# Mutating a minibinder against a cupin type-2 domain-containing protein

The target is a cupin type-2 domain-containing protein from unclassified Candidatus Rokubacteria.

Target sequence: MADKRVFLEAEVPFTPMAWGQTKVLVGTTPGGGADRLYVAITEYLPRMGHAMHSHAEDDEIMVIVSGKGYTLSDGVRQDLGPGTVVHIPAGCAHENVPVGDTPLRAIIIKAKLGTLGPEPPQGGSR

Starting binder sequence: SVDYNLSPEDEALLQELSDYRLDYMEYGDKAAFERAKEIVRQLTPKQRKRFKKVLADLKKMMNQ

Predicted structure:
């Protein structure tokens, strides 16, 4: 299943997270994947009393497939719905907040920086 | 809506665990992988059972 170049995304299993679930379609894996690209499908689950957070070391593009929500960046709210494209520049903090009872489902695309080489990037700080 | 029924401290810890796992998935960040393993290692048996149930319940809900 891993390292196929043509496949159905529905065949790739999700990994559950505290905020929903995500699955890597193209990316870094031992022995395979793309060195410079990361592509995933992510579903953000609405949660009582909490907003989802994400941090990006790379430029990130989100393409909303289904659901509704909004993003918050530097206090600016922008609505999300099917067909919405969001560019999140590297180093920009933002939040993706699902609205309603259905998951916010998105295609996530990142261009990975080559400056870290064979060592993994330093994630989580920004 | 989803209600984890976790203390604020436990919810923050589960969020932190998820963030480190995501960093590993996205970047191959071995330091994040080791930090996630350390969090799991420091969980009490009660916390571990509770976190496992929460993640299983989320997986079940998302697959409906």

Every structure and outcome below reflects how a prediction model sees the interface, and none is a laboratory measurement.

## Trial 1: Glu11→Gln and Arg21→Met

In the binder's first helix, Glu11 hydrogen-bonds to and rests against target His50, while Arg21 lies against target Met17. The pair of mutations is predicted to be advantageous, and this variant becomes the parent sequence.

The binder shifts, leaving Gln11 without a lasting contact and Met21 only grazing Met17. Binder Tyr27 gains a hydrogen bond to target Asp58, while binder Tyr4 loses its bond to the target's Ala18 backbone and binder Met62 leaves target Pro103. The benefit may come from the new placement, since neither new side chain explains it.

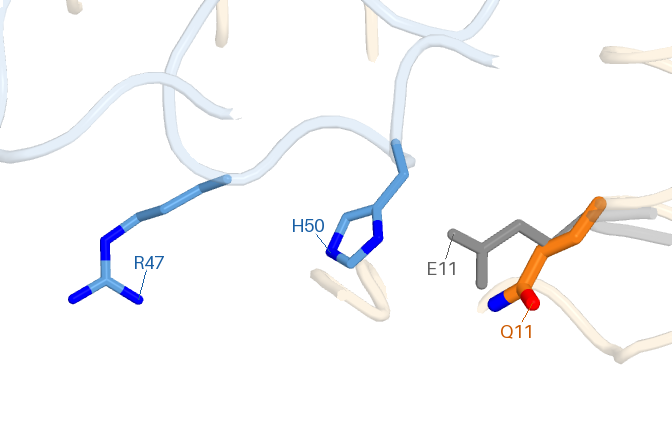
Glu11→Gln, with the old side chain in gray, the new one in orange, and target Arg47 and His50 in blue. Throughout, dashed lines are the polar contacts of just the one model drawn; the text follows the consensus of the predictions, so the two can differ.

## Trial 2: Gln15→Ala, Ser18→Glu and Glu26→Leu

Binder Gln15 brushes target Ala18, Trp19 and His50. Binder Ser18 sits against target Met17 and hydrogen-bonds to the Ala18 backbone, while binder Glu26 contacts target Tyr38 and forms a salt bridge with target Lys110.

The predicted effect is strongly negative, so the parent sequence stays. The variant has no reliable placement on the target. Glutamate may be too large for the serine's site, and losing the salt bridge could add to the cost.

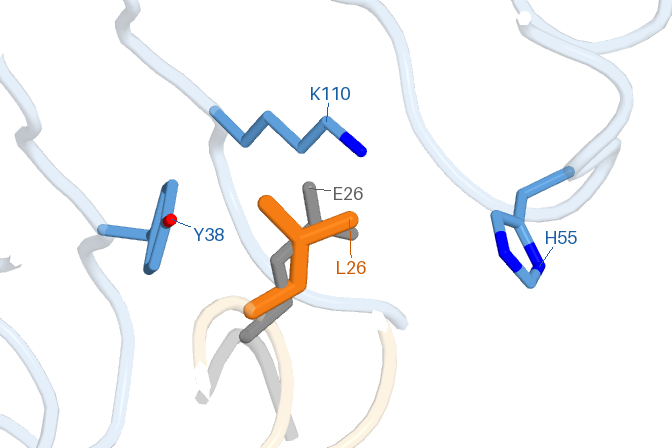
Glu26→Leu, overlaid on the parent's pose, near target Tyr38, His55 and Lys110.

## Trial 3: Leu14→Ala, Leu22→Tyr and Asp23→Asn

Binder Leu14 rests on target Ala18. Binder Leu22 lightly touches target Met17, Thr22 and Tyr38, and binder Asp23 just reaches target His55.

This set is predicted to be severely damaging and is dropped. No convincing complex forms, perhaps because tyrosine crowds the surface around Met17 while alanine removes nonpolar contact.

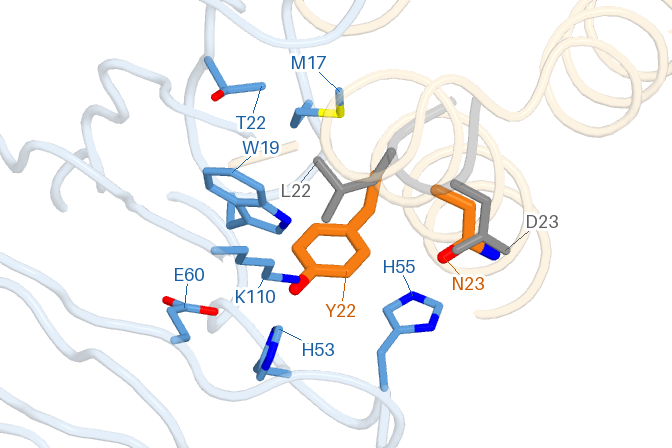
Leu22→Tyr and Asp23→Asn, overlaid on the parent's pose, near target Met17, Thr22 and His55.

## Trial 4: Asp23→Leu, Met25→Leu and Glu26→Leu

Binder Met25 lies across target Thr15, Thr22 and Val24. Nearby, binder Asp23 skims target His55, and binder Glu26 pairs with target Lys110.

The three leucines have a strongly negative predicted effect and are not kept. The binding mode becomes uncertain. Branched leucine may fit less well than flexible methionine, though the loss of both acidic groups could matter as much.

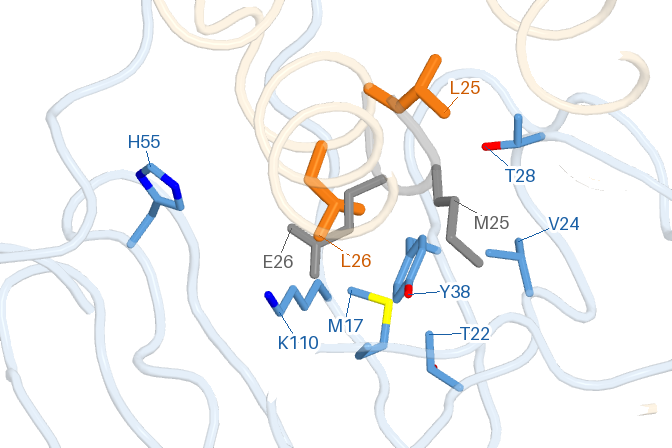
Glu26→Leu and Met25→Leu beside target Thr22, Val24, Tyr38 and Lys110.

## Trial 5: Ser1→Met, Tyr24→Val and Leu58→Lys

Binder Ser1 has no lasting contact, and binder Tyr24 grazes target Thr28. Leu58, in the binder's third helix, leans on target Leu45 and Met48.

The combination is predicted to be damaging, and the parent sequence is retained. Lys58 keeps both neighbors and hydrogen-bonds to the backbone of target Met17, against which binder Met21 also settles. Binder Met1 and Val24 make no steady contact. Placing a charge beside nonpolar residues, or removing the tyrosine ring, may outweigh the added bond.

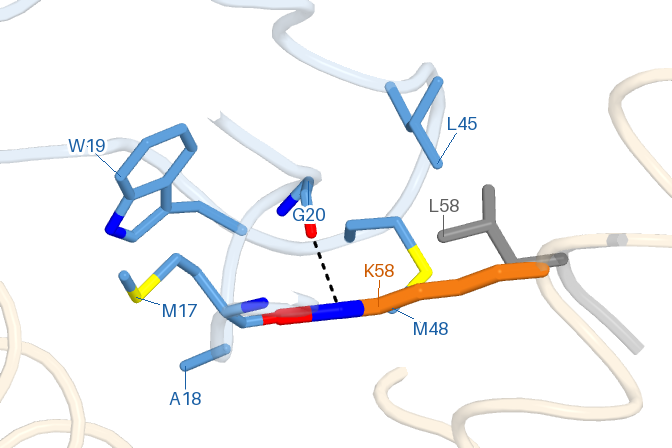
Leu58→Lys among target Met17, Leu45 and Met48.

## Trial 6: Leu14→Lys, Met21→Ile and Glu26→Met

Binder Leu14 contacts target Ala18, binder Met21 brushes target Met17, and binder Glu26 meets target Tyr38 and Lys110.

Replacing them is predicted to be highly damaging, so nothing carries forward. With no dependable pose the cause is unclear, but the variant both charges a nonpolar contact and removes a salt bridge.

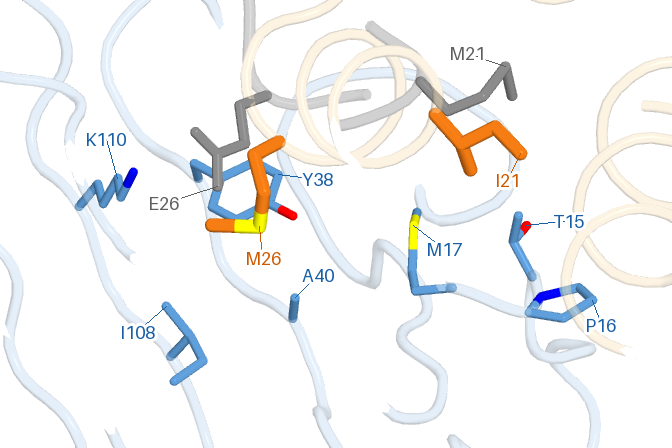
Glu26→Met and Met21→Ile, overlaid on the parent's pose, near target Met17, Tyr38 and Lys110.

## Trial 7: Tyr4→Arg and Glu26→Ile

Tyr4, in the binder's opening loop, lies against target Arg47. Binder Glu26 holds its salt bridge to target Lys110, beside target Tyr38.

These mutations are predicted to be tolerated, with essentially no change, and the parent sequence stands. In a shifted pose, Ile26 still contacts Tyr38 and Lys110, and its backbone hydrogen-bonds to target Thr28 and Lys112. Binder Ser18 gains contact with target Ala18 and Trp19, and binder Asp19 hydrogen-bonds to target His50. The salt bridge therefore looks dispensable. Arg4 sits against the similarly charged Arg47, which may offset the gains.

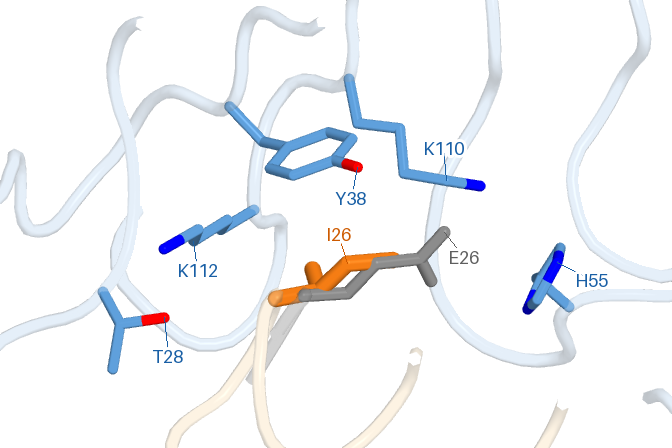
Glu26→Ile with target Thr28, Tyr38, Lys110 and Lys112.

## Trial 8: Glu26→Phe, Tyr27→Gln and Gly28→Thr

Where the binder's first helix ends, Glu26 pairs with target Lys110, Tyr27 hydrogen-bonds to target Asp58, and Gly28 skims target Thr28.

A large negative effect is predicted, and the variant is discarded. It finds no well-defined position. Phenylalanine may be too bulky, glutamine may miss Asp58, or threonine may restrict a turn that glycine allows.

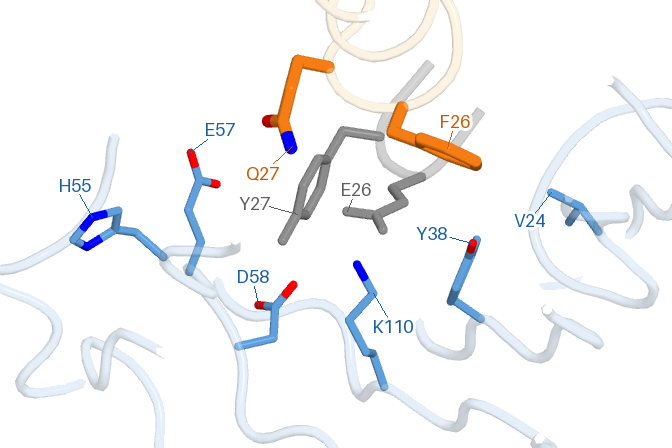
Glu26→Phe and Tyr27→Gln near target Tyr38, Asp58 and Lys110.

## Trial 9: Val2→Ala, Gln15→Ala and Leu58→Arg

Binder Val2 grazes target Met48, and binder Gln15 lightly touches target Ala18, Trp19 and His50. Binder Leu58 rests on target Leu45 and Met48.

The predicted effect is neutral, leaving the parent sequence in place. Arg58 keeps the leucine's partners, probably through its aliphatic stem, and hydrogen-bonds to the Ala18 backbone. Ala2 loses contact, and Ala15 only brushes Ala18. Since Gln15→Ala is tolerated here, the other mutations are likelier causes of the damage in trial 2.

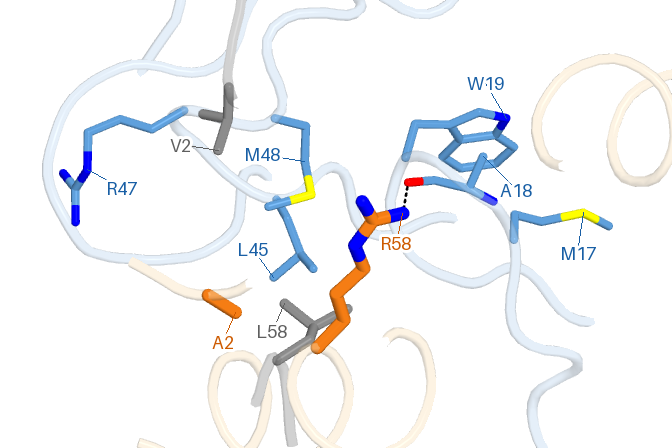
Leu58→Arg and Val2→Ala with target Ala18, Leu45 and Met48.

## Trial 10: Val2→Arg, Glu26→Arg and Tyr27→Phe

Binder Val2 just reaches target Met48, while binder Glu26 and Tyr27 make polar links to target Lys110 and Asp58, respectively.

This variant is predicted to be very damaging and goes no further. Its placement is unreliable. Arg26 could repel Lys110, and phenylalanine lacks the hydroxyl that presumably bonds to Asp58.

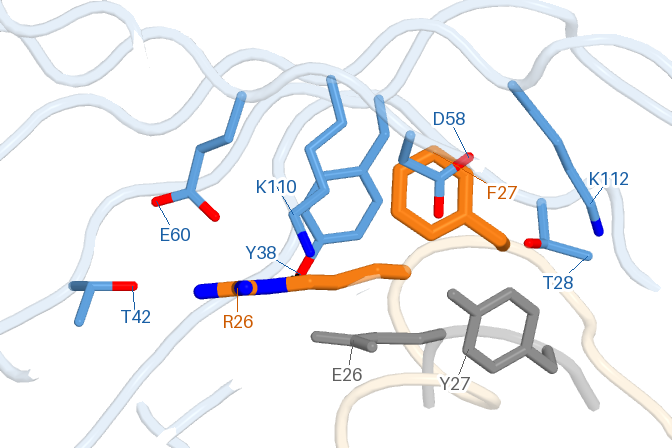
Glu26→Arg and Tyr27→Phe near target Tyr38, Asp58, Lys110 and Lys112.

## Trial 11: Gln15→Lys and Glu26→Asp

Binder Gln15 sits at the edge of target Ala18, Trp19 and His50, and binder Glu26 lies against target Tyr38 and Lys110.

The predicted effect is sharply negative, and neither mutation is kept. No clear binding mode emerges, even with the charge at binder position 26 preserved. Aspartate may be too short and polar to cover Tyr38, or lysine may suit the patch around Ala18 poorly.

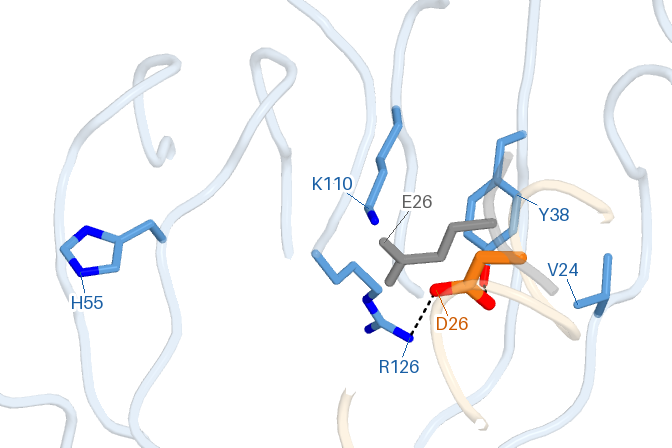
Glu26→Asp beside target Val24, Tyr38 and Lys110.

## Trial 12: Leu14→Val, Met25→Arg and Leu58→Ala

All three binder residues provide nonpolar contact: Leu14 with target Ala18, Met25 with target Thr15, Thr22 and Val24, and Leu58 with target Leu45 and Met48.

Together the mutations are predicted to be severely damaging, so the parent sequence remains. The binder cannot be placed with confidence. Arginine would bring a charge onto an uncharged strand surface, while the two smaller side chains probably cover less of the target.

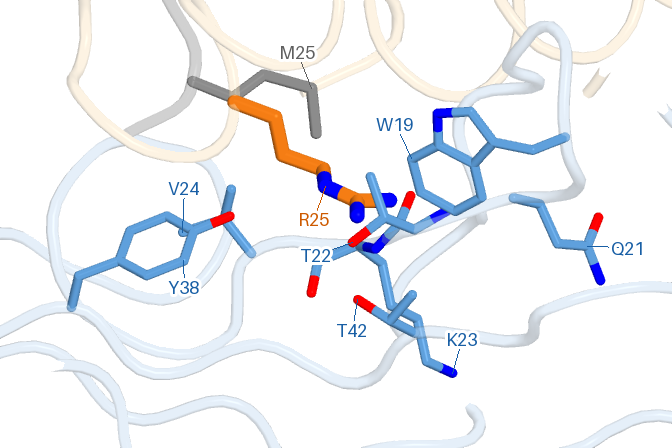
Met25→Arg, overlaid on the parent's pose, near target Thr22, Val24 and Tyr38.

## Trial 13: Tyr4→Arg, Phe51→Trp and Met62→Gln

Binder Tyr4 contacts target Arg47. In the binder's third helix, Phe51 has no lasting target contact, and Met62 rests on target Gln21 and Leu45.

The predicted effect is positive, and all three mutations enter the parent sequence. None of the new side chains touches the target steadily, but binder Val54 now meets target Pro16, and binder Asp57 meets target Thr15. The third helix may sit better against this strand, although the contacts do not show which mutation is responsible.

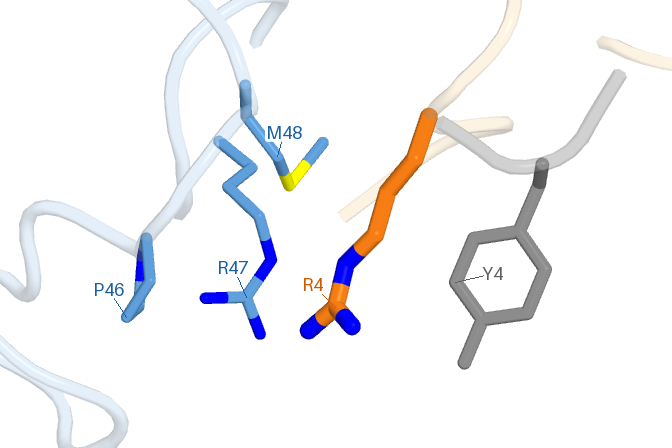
Tyr4→Arg, with the previous binder overlaid on the new pose, near target Pro46, Arg47 and Met48.

## Trial 14: Leu22→Thr, Asp23→Glu and Tyr27→Leu

Binder Leu22 now lies against target Met17, and binder Asp23 has no steady partner. Binder Tyr27 both rests on and hydrogen-bonds to target Asp58.

The set is predicted to be strongly damaging and is left behind. No trustworthy pose results. Leucine cannot reproduce the tyrosine's side-chain hydrogen bond, and threonine offers Met17 less nonpolar surface, so either could contribute.

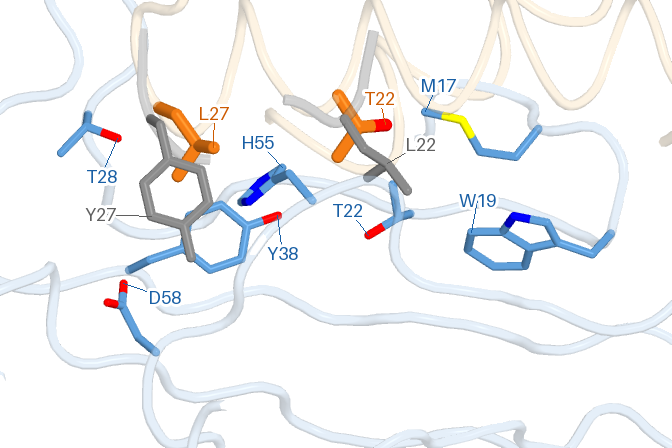
Tyr27→Leu and Leu22→Thr, overlaid on the parent's pose, near target Met17, Tyr38 and Asp58.

## Trial 15: Gln15→Leu, Glu26→Ile and Thr44→Ser

Binder Gln15 rests on target Ala18, and binder Glu26 contacts target Tyr38 while pairing with target Lys110. Thr44, in a binder loop, has no regular target contact.

These mutations are predicted to be highly advantageous and join the parent sequence. The pose shifts, with Leu15 covering target Ala18, His50 and Ala51. Ile26 lies against Tyr38 and Lys110, its backbone hydrogen-bonding to target Lys112, while Ser44 still has no steady partner. Binder Met21, Met25 and Trp51 gain contact with target Met17, Thr22 and Pro16, respectively. Binder Leu14, Lys53 and Asp57 lose theirs with target Ala18, Pro16 and Thr15.

Better nonpolar fit at both Leu15 and Ile26 is a plausible reason, but neither is tested alone.

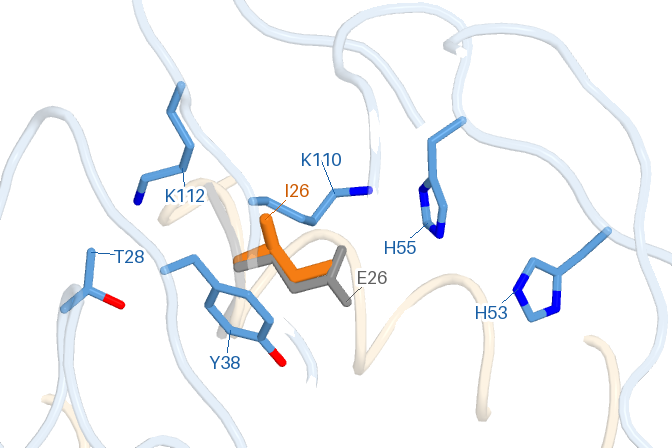
Glu26→Ile among target Tyr38, Lys110 and Lys112.

## Trial 16: Asp19→Asn and Val54→Lys

Binder Asp19 grazes target His53, and binder Val54 sits on target Pro16.

The predicted effect is negative, so the parent sequence is unchanged. Asn19 only brushes target Met52, His53 and Ser125, and Lys54 still contacts Pro16. Binder Leu15, however, loses target His50 and Ala51, which suggests an indirect cost to how the first helix sits.

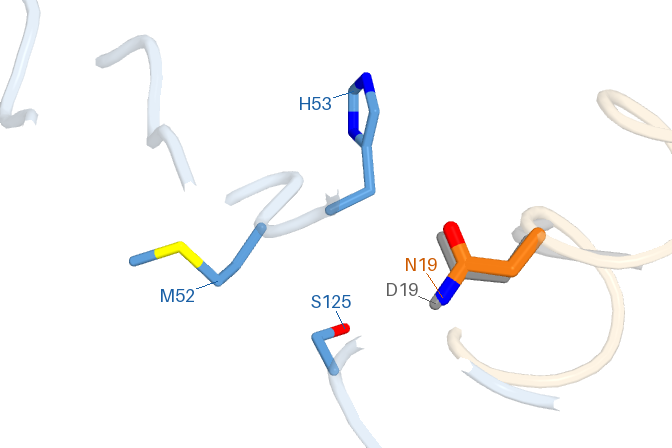
Asp19→Asn near target Met52, His53 and Ser125.

## Trial 17: Tyr27→Lys and Leu58→Thr

Binder Tyr27 hydrogen-bonds to target Asp58 and lies against both it and target Lys112. Binder Leu58 now only skims target Thr15.

The pair is predicted to be damaging and is not adopted. Lys27 forms a salt bridge with target Glu57, and Thr58 still grazes Thr15. Binder Arg4 is no longer close to target Arg47, but binder Met25 loses target Thr22, and binder Ile26 loses its backbone bond to Lys112. The aromatic ring may position this end of the helix in a way the salt bridge cannot.

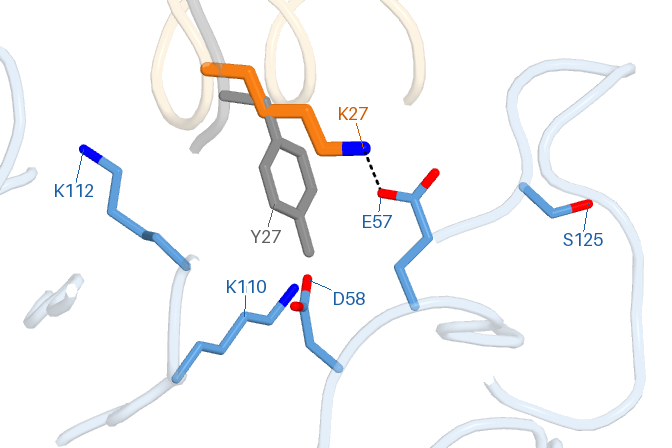
Tyr27→Lys with target Glu57, Asp58 and Lys112.

## The best design and what the target wants

The best design comes from trial 15 and is predicted to be far better than the start, with a confidently modelled interface. It carries Tyr4→Arg, Glu11→Gln, Gln15→Leu, Arg21→Met, Glu26→Ile, Thr44→Ser, Phe51→Trp and Met62→Gln.

Final binder sequence: SVDRNLSPEDQALLLELSDYMLDYMIYGDKAAFERAKEIVRQLSPKQRKRWKKVLADLKKMQNQ

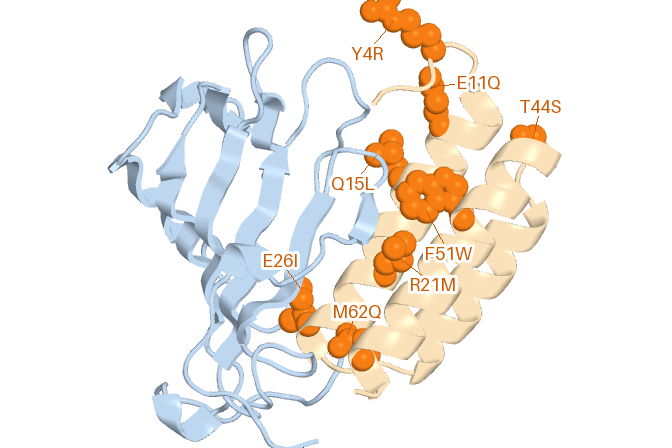
The final complex, with the target in pale blue, the binder in pale orange, and side chains that differ from the start as orange spheres.

The predictions favor a largely nonpolar face on the binder's first helix. That means Leu15 against target Ala18, His50 and Ala51, Met21 and Leu22 around target Met17, and Met25 across target Thr15, Thr22 and Val24. From the binder's third helix, Trp51 and Val54 cover target Pro16, and Met61 meets target Pro13.

The favored polar contacts are hydrogen bonds, from the binder's small Ser18 to the target's Ala18 backbone and from its aromatic Tyr27 to target Asp58. The binder backbone at positions 25 and 26 also bonds to target Thr28 and Lys112, respectively.

At binder position 26, facing target Tyr38 and Lys110, the predictions favor isoleucine and also accommodate glutamate. Leucine, methionine, phenylalanine, arginine and aspartate appear there only in strongly disfavored variants, so shape seems to matter beyond charge or hydrophobicity.

The predictions also argue against replacing binder Tyr27 or Met25, putting glutamate at binder position 18, or introducing lysine at the nonpolar contacts. Because every trial combines mutations, these preferences are inferences. Overall, they favor keeping the first helix closely seated over adding a hydrogen bond or salt bridge that disturbs its fit.